A protein surface rich in arginine poses a chemical problem: each side chain offers a greasy stem but ends in a charge that must be paired or left in water. The site on this target, a DUF2171 domain-containing protein from Hyphomicrobiales, combined several arginines with an exposed loop backbone, strand leucines and a short stretch of helix. The starting design, a 90-residue minibinder, faced it mainly with its second and third helices.

Target sequence: MTMTLRNLHLPISHRMLVLDARGNRVGRVDGLAEGNEIRLTRDDSPDGVHHYIPLDWVAEIGRSVHLNKCCTEIYRDRA

Starting binder sequence: SPSERDVREIRRLMDEVIREVRRKSRDPFEARMAVWNFETLKRELREGPDEEAIDAAHAVVRIHAARNPGSRIFARLYDRVERVRRRAAA

The two are predicted to dock like this:
Amino acid sequence: MTMTLRNLHLPISHRMLVLDARGNRVGRVDGLAEGNEIRLTRDDSPDGVHHYIPLDWVAEIGRSVHLNKCCTEIYRDRA
Amino acid sequence: SPSERDVREIRRLMDEVIREVRRKSRDPFEARMAVWNFETLKRELREGPDEEAIDAAHAVVRIHAARNPGSRIFARLYDRVERVRRRAAA
């Protein structure tokens, strides 16, 4: 099932794997959120909380979502 | 679905990759993320060795192998995962 955000049909499905630019697992898709973001599931995140990924970080959507950023940018405000 | 033998071999190769990442990494944070990545794949293959688990392993390993073209262990892991994935997709 594809997801819709603001009348855009995106080929992004629930639990789809999200990978950073280096091939590191960022998480799995929980849903799309307001502000053009992908909400990630808590149970597949390395720190157990929801993370939000801006859609403009998405480089490619295939069987998984591939980002053009590294996960250090997602987790840096926890260091 | 992947056979028990295939799962054991893939998980064993992932252990070798984890050791290589820890030994060669210049950045402790990046090493920790990569190790978590492979430990998660190992757990998924142990708990539910289905097409979804193999697809996740393939997606991750393909990128890591491409970023480490001189590594024999990444090449062996990728070759095994790709063969198993192709059989599952046929």

All structures and outcomes described here were predicted by computer, and none was checked in the laboratory. Each trial was compared with the reference, the best design up to that point, which at first was the starting design.

The first trial was L41->W/A59->W. Binder L41 had grazed target R25, and binder A59 had lain at the edge of target L17, L19 and S64. The variant ranked about the same and was set aside. W41 rested on target L17 and W59 on target H66, but the binder lost other contacts, including the salt bridge from its E52 to target R28. Gains and losses may have cancelled.

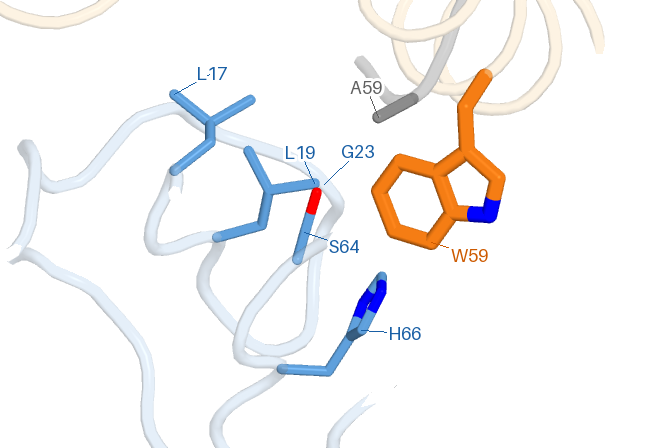
A59->W is shown near target L17, L19, S64 and H66, with the old side chain gray, the new one orange and target residues blue. These views use one predicted model apiece and draw its polar contacts as dashes; the text goes by what most predictions agree on, which may be fewer bonds.

The second trial, G70->R, changed a binder loop residue that had no lasting contact with the target. The ranking was essentially unchanged, and the reference stayed. The arginine found no partner on the target either.

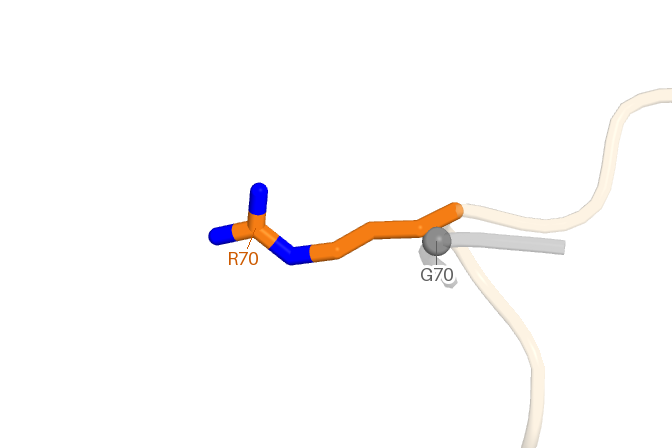
G70->R is shown with no target residue close enough to draw.

In T40->D/D55->N, binder T40 had rested against target R25, and binder D55 had formed a salt bridge with target R63. The variant ranked worse and was dropped. It could not be placed reliably on the target. Asparagine removed the charge that paired with R63, while aspartate brought a negative charge near target D44, and either could have been responsible.

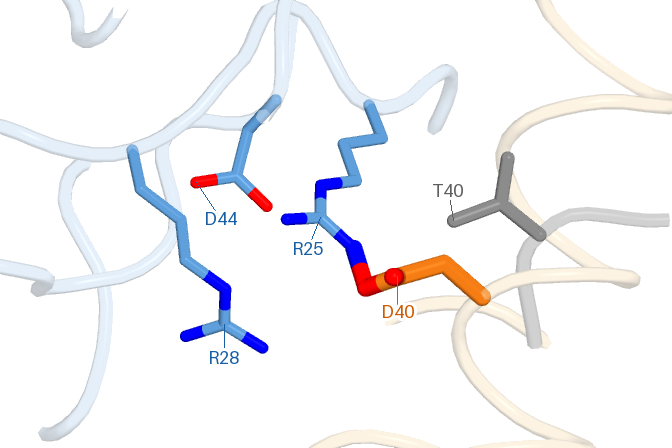
T40->D is shown with target R25, R28 and D44.

Next came M33->I, in the binder's second helix, where methionine had leaned on target C71. This variant was expected to be a stronger binder and became the reference. Isoleucine touched target N24 as well as C71, so its branched shape perhaps fitted better between the target's loop and helix. The gain came although binder N37 lost its hydrogen bond to the target G23 backbone and binder E52 its salt bridge with target R28.

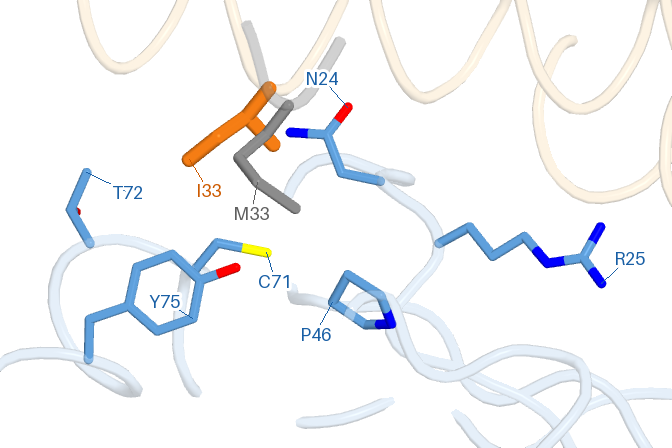
M33->I is shown among target N24, C71, T72 and Y75.

The pair E30->K/A59->E altered binder E30, which had formed a salt bridge with target R22, and the lightly engaged A59. The modelled interface neither improved nor deteriorated, so the reference was retained. K30 put a positive charge beside target R22, whereas E59 paired with target R63 and hydrogen-bonded to target H66. One salt bridge had apparently been traded for another.

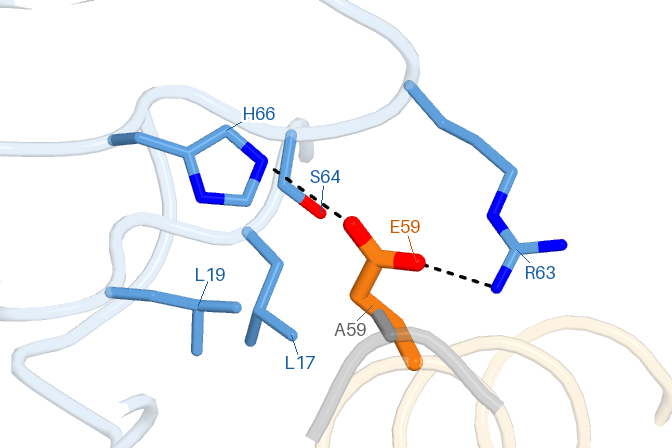
A59->E is shown with target L19, R63, S64 and H66.

E30->Y/I33->A replaced the binder's glutamate partner for target R22 and the isoleucine lying against target N24 and C71. The variant underperformed badly in silico and was discarded. No dependable binding arrangement emerged. Losing a charge pair and shrinking a packed side chain were both plausible costs, and the trial did not separate them.

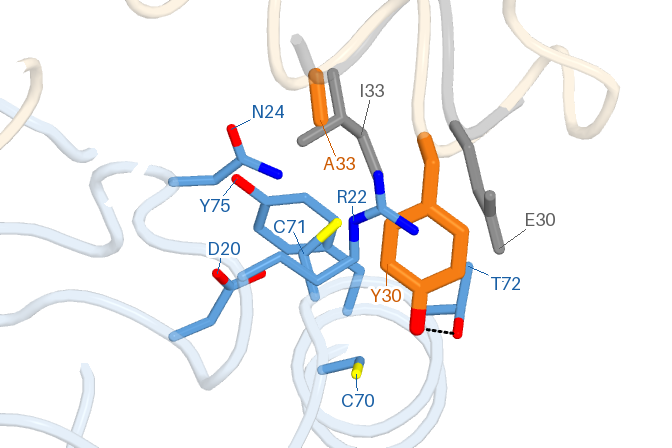
E30->Y/I33->A is shown with target R22, N24, C71 and T72.

In I33->Q/A59->M, the same binder isoleucine was replaced together with the alanine bordering target L17, L19 and S64. This design ranked far lower and was not kept. Its position on the target was uncertain. Glutamine may have packed less well against target C71, or methionine may have fitted poorly against the target's strands.

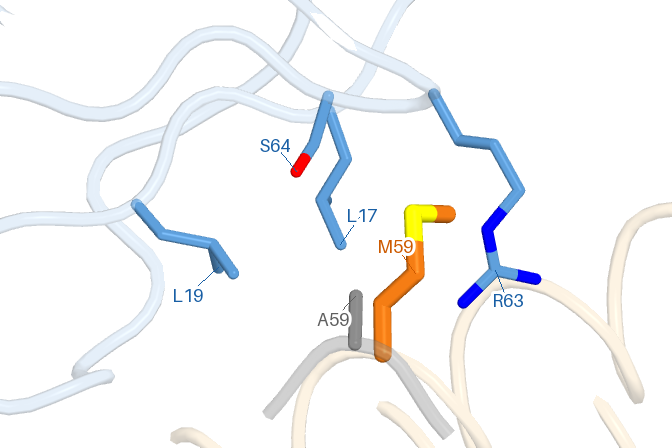
A59->M is shown beside target L17, L19, R63 and S64.

The following trial was D55->K/R67->W. In the reference, binder D55 only brushed target R63, and binder R67 lay against target R22 despite their like charges. The variant was expected to be a much weaker binder and was rejected. No convincing complex was predicted. Lysine may have repelled target R63, or the rigid tryptophan ring may have crowded target R22.

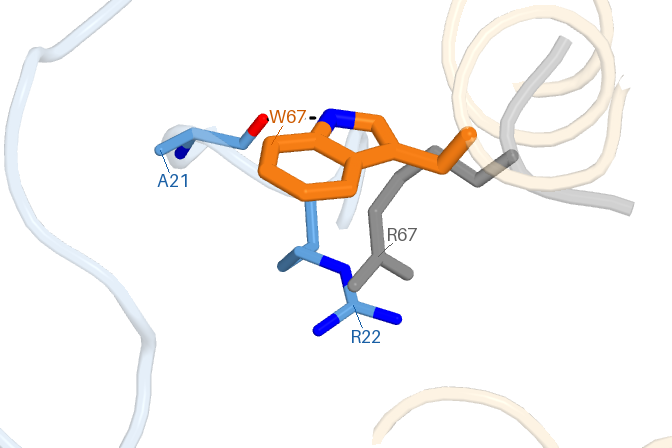
R67->W is shown next to target A21 and R22.

E44->D/I63->F changed binder E44, which bridged to target R25 and R28 close to target D44, and binder I63, which sat on target R22 and G23. The result ranked much worse, leaving the reference in place. With no trustworthy arrangement to inspect, two explanations remained: the shorter acid might not reach the arginines, or phenylalanine might be too bulky against the target loop.

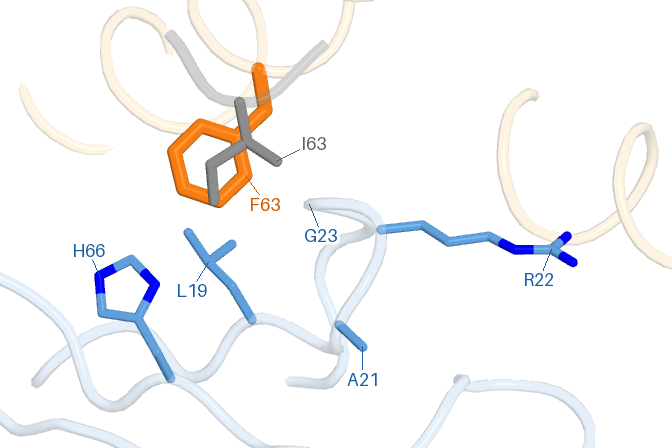
I63->F is shown with target L19, R22, G23 and H66.

The single replacement L41->K concerned a binder leucine that only skimmed target R25. It underperformed by a wide margin in silico and was dropped. The binder no longer settled reliably on the target. Since tryptophan had been tolerated here in a pair, size seemed a less likely cause than positive charge near target R25 and R28, or the loss of a hydrophobic side chain.

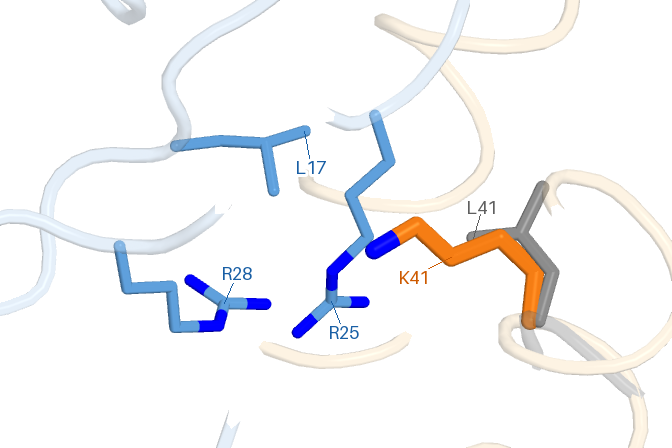
L41->K is shown in the reference's pose with target L17, R25 and R28.

H64->S replaced a binder histidine that lay on target G23 and hydrogen-bonded to target N24 and the backbone of R22 and G23. The variant ranked far lower and was discarded. It had no well-defined placement. Serine can form hydrogen bonds, but it was probably too short to reach these partners and could not supply the ring's packing surface.

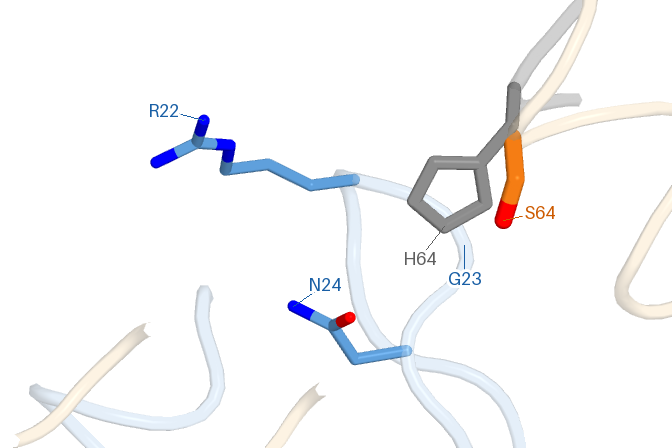
H64->S is shown facing target R22, G23 and N24.

G70->R/A89->L combined changes in a binder loop and the fourth helix, at residues without persistent target contacts. The pair outperformed the reference in silico, and both replacements were carried forward. Neither new side chain engaged the target, so the contacts did not explain the gain. G70->R alone had been neutral in the starting design, which hinted at a role for the leucine, although that was never tried alone.

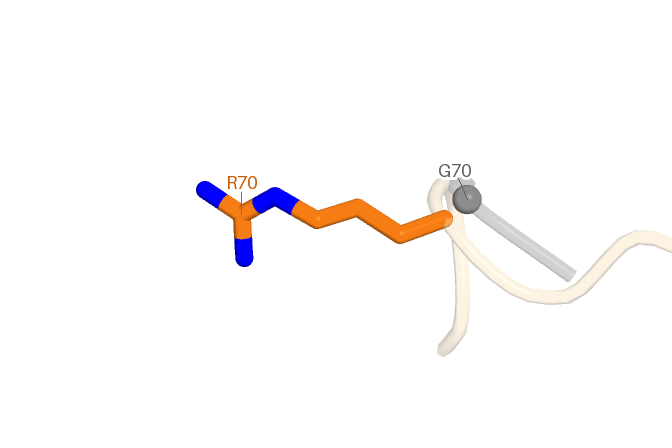
G70->R is shown, again with no target residue within drawing range.

In E4->Q/V60->S, binder E4 had been away from the interface, while binder V60 had lightly touched target L17, L19 and G23. The modelled interface improved, and this variant became the reference. Q4 stayed clear of the target, but S60 hydrogen-bonded to the target G23 backbone, and binder N37 lost a hydrogen bond to target N24. A small hydroxyl plausibly suited the exposed backbone, though the contribution of Q4 could not be excluded.

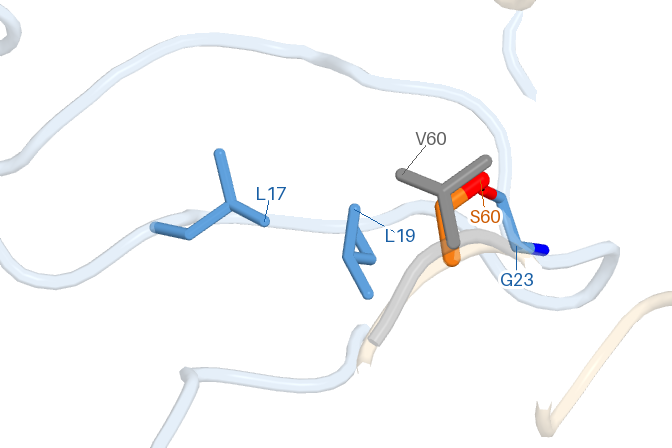
V60->S is shown with target L17, L19 and G23.

I33->K changed the binder residue that by then rested on target N24, C71 and T72. The variant ranked higher and was adopted as the reference. Lysine lay against target C71 and Y75, and binder F29 also came to touch C71. No salt bridge appeared, so the benefit probably came from the long hydrocarbon stem reaching the tyrosine, with the charged tip free to stay in water.

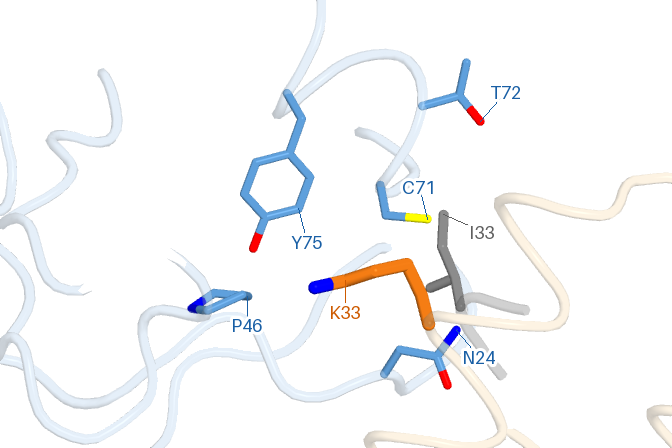
I33->K is shown among target N24, C71, T72 and Y75.

A34->L enlarged a binder alanine that had only glancing contact with target N24. The variant was expected to be a far weaker binder and was not kept. Leucine gained no firmer contact with N24, and binder H64 no longer packed against target R22. The extra bulk may have disturbed the neighbouring helix, but such modest contact changes hardly explained so large a loss.

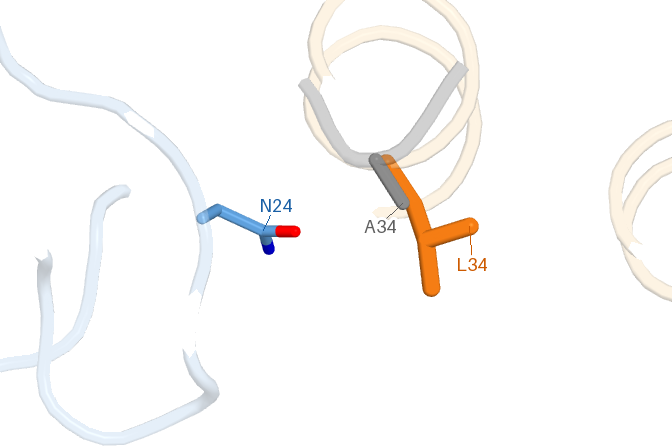
A34->L is shown beside target N24.

A34->L/H64->R joined that replacement to one at binder H64, which packed on target R22 and G23 and hydrogen-bonded to N24 and the R22 backbone. The design ranked far worse and was dropped. Its docking was unresolved. Arginine might have fitted poorly beside target R22, but A34->L had been very costly alone, so no separate penalty could be assigned.

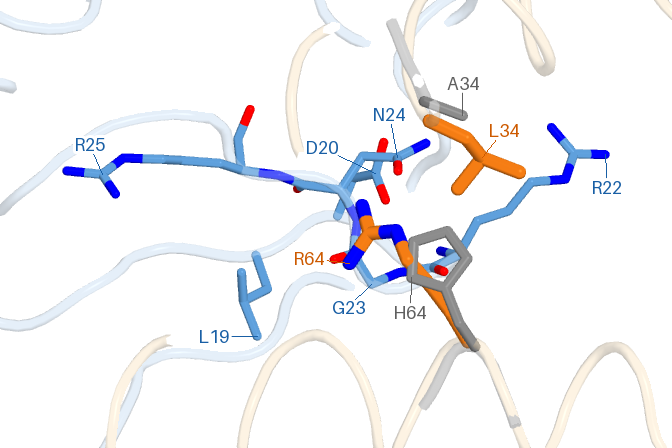
A34->L/H64->R is shown in the reference's pose with target R22, G23, N24 and R25.

In K33->R/D55->Y, binder K33 had rested on target C71 and Y75, and binder D55 had paired with target R63. The variant ranked level with the reference, which was retained. R33 kept those contacts, reached target P46 and hydrogen-bonded to the target R25 backbone. Y55 lay against target R63 and S64 and hydrogen-bonded to the latter, while binder E52 took over the salt bridge. These gains perhaps only offset the loss of the original charge pair and of binder F29's contact with target C71.

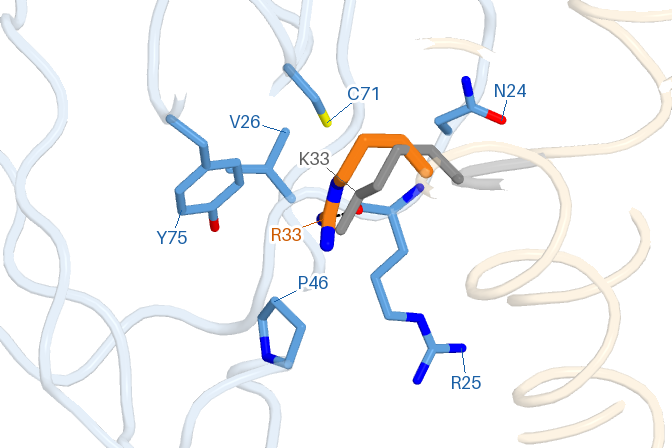
K33->R is shown with target R25, P46, C71 and Y75.

R85->Q removed a positive charge from the binder's fourth helix that had sat close to target R63. The modelled interface deteriorated sharply, and the replacement was rejected. Glutamine made no sustained target contact; binder E44 gained a salt bridge with target R28, and binder H64 lost its packing on target R22. Relieving a repulsion would ordinarily help, and the contacts left the result unexplained. The arginine may have supported the binder's own fold.

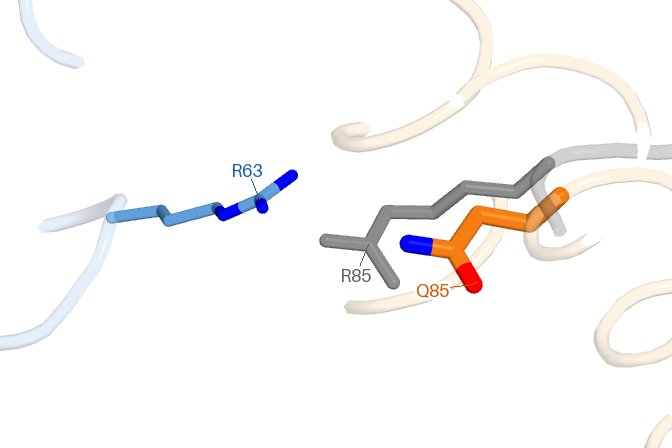
R85->Q is shown with target R63.

A59->M was tried alone, at the binder alanine just touching target L17, L19 and S64. It ranked much lower and was discarded. The complex could not be modelled with confidence. Methionine might therefore also have accounted for the poor showing of I33->Q/A59->M. Bulk alone was an inadequate explanation, because tryptophan and glutamate had been tolerated here, albeit in pairs and in earlier references.

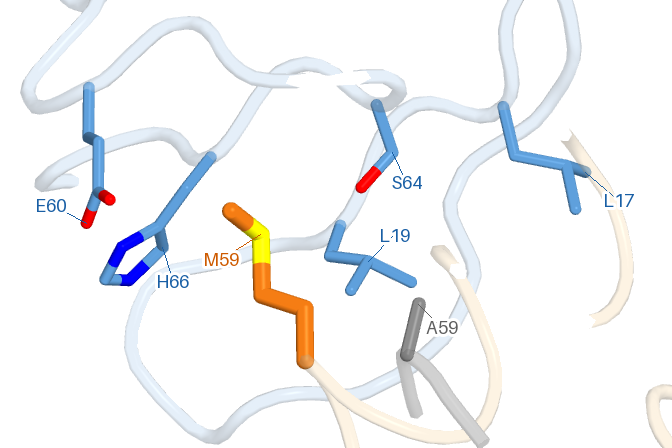
A59->M is shown among target L17, L19, S64 and H66.

The best design overall was thus the reference established by I33->K, which differed from the start by E4->Q/M33->K/V60->S/G70->R/A89->L. It ranked far better than the starting design, and its interface was predicted with confidence.

Final binder sequence: SPSQRDVREIRRLMDEVIREVRRKSRDPFEARKAVWNFETLKRELREGPDEEAIDAAHASVRIHAARNPRSRIFARLYDRVERVRRRALA

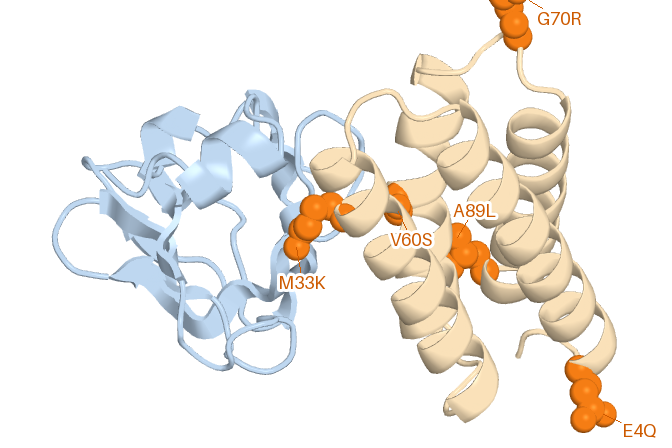
The final complex is shown with the target pale blue, the binder pale orange and the side chains that differ from the start as orange spheres.

The predictions favored a binder that gripped the target's R22, G23 and N24 loop with histidine at binder position 64 and isoleucine at 63, probably helped by a small hydroxyl at 60. Against target C71, T72 and Y75, they favored a side chain with a long hydrocarbon stem at binder position 33, with lysine preferred, beside the aromatic F29. Binder W36 and T40 covered target R25, and the acids at binder positions 30, 44 and 55 paired with target R22, R25 and R63, although none of these was tested singly.

The predictions argued against shortening binder H64 to serine, and against lysine at binder position 41, leucine at 34, methionine at 59 and glutamine in place of R85. They favored keeping the small alanines at 34 and 59 and a hydrophobic residue at 41, and they gave no automatic reward for adding contacts or removing a like-charge neighbour.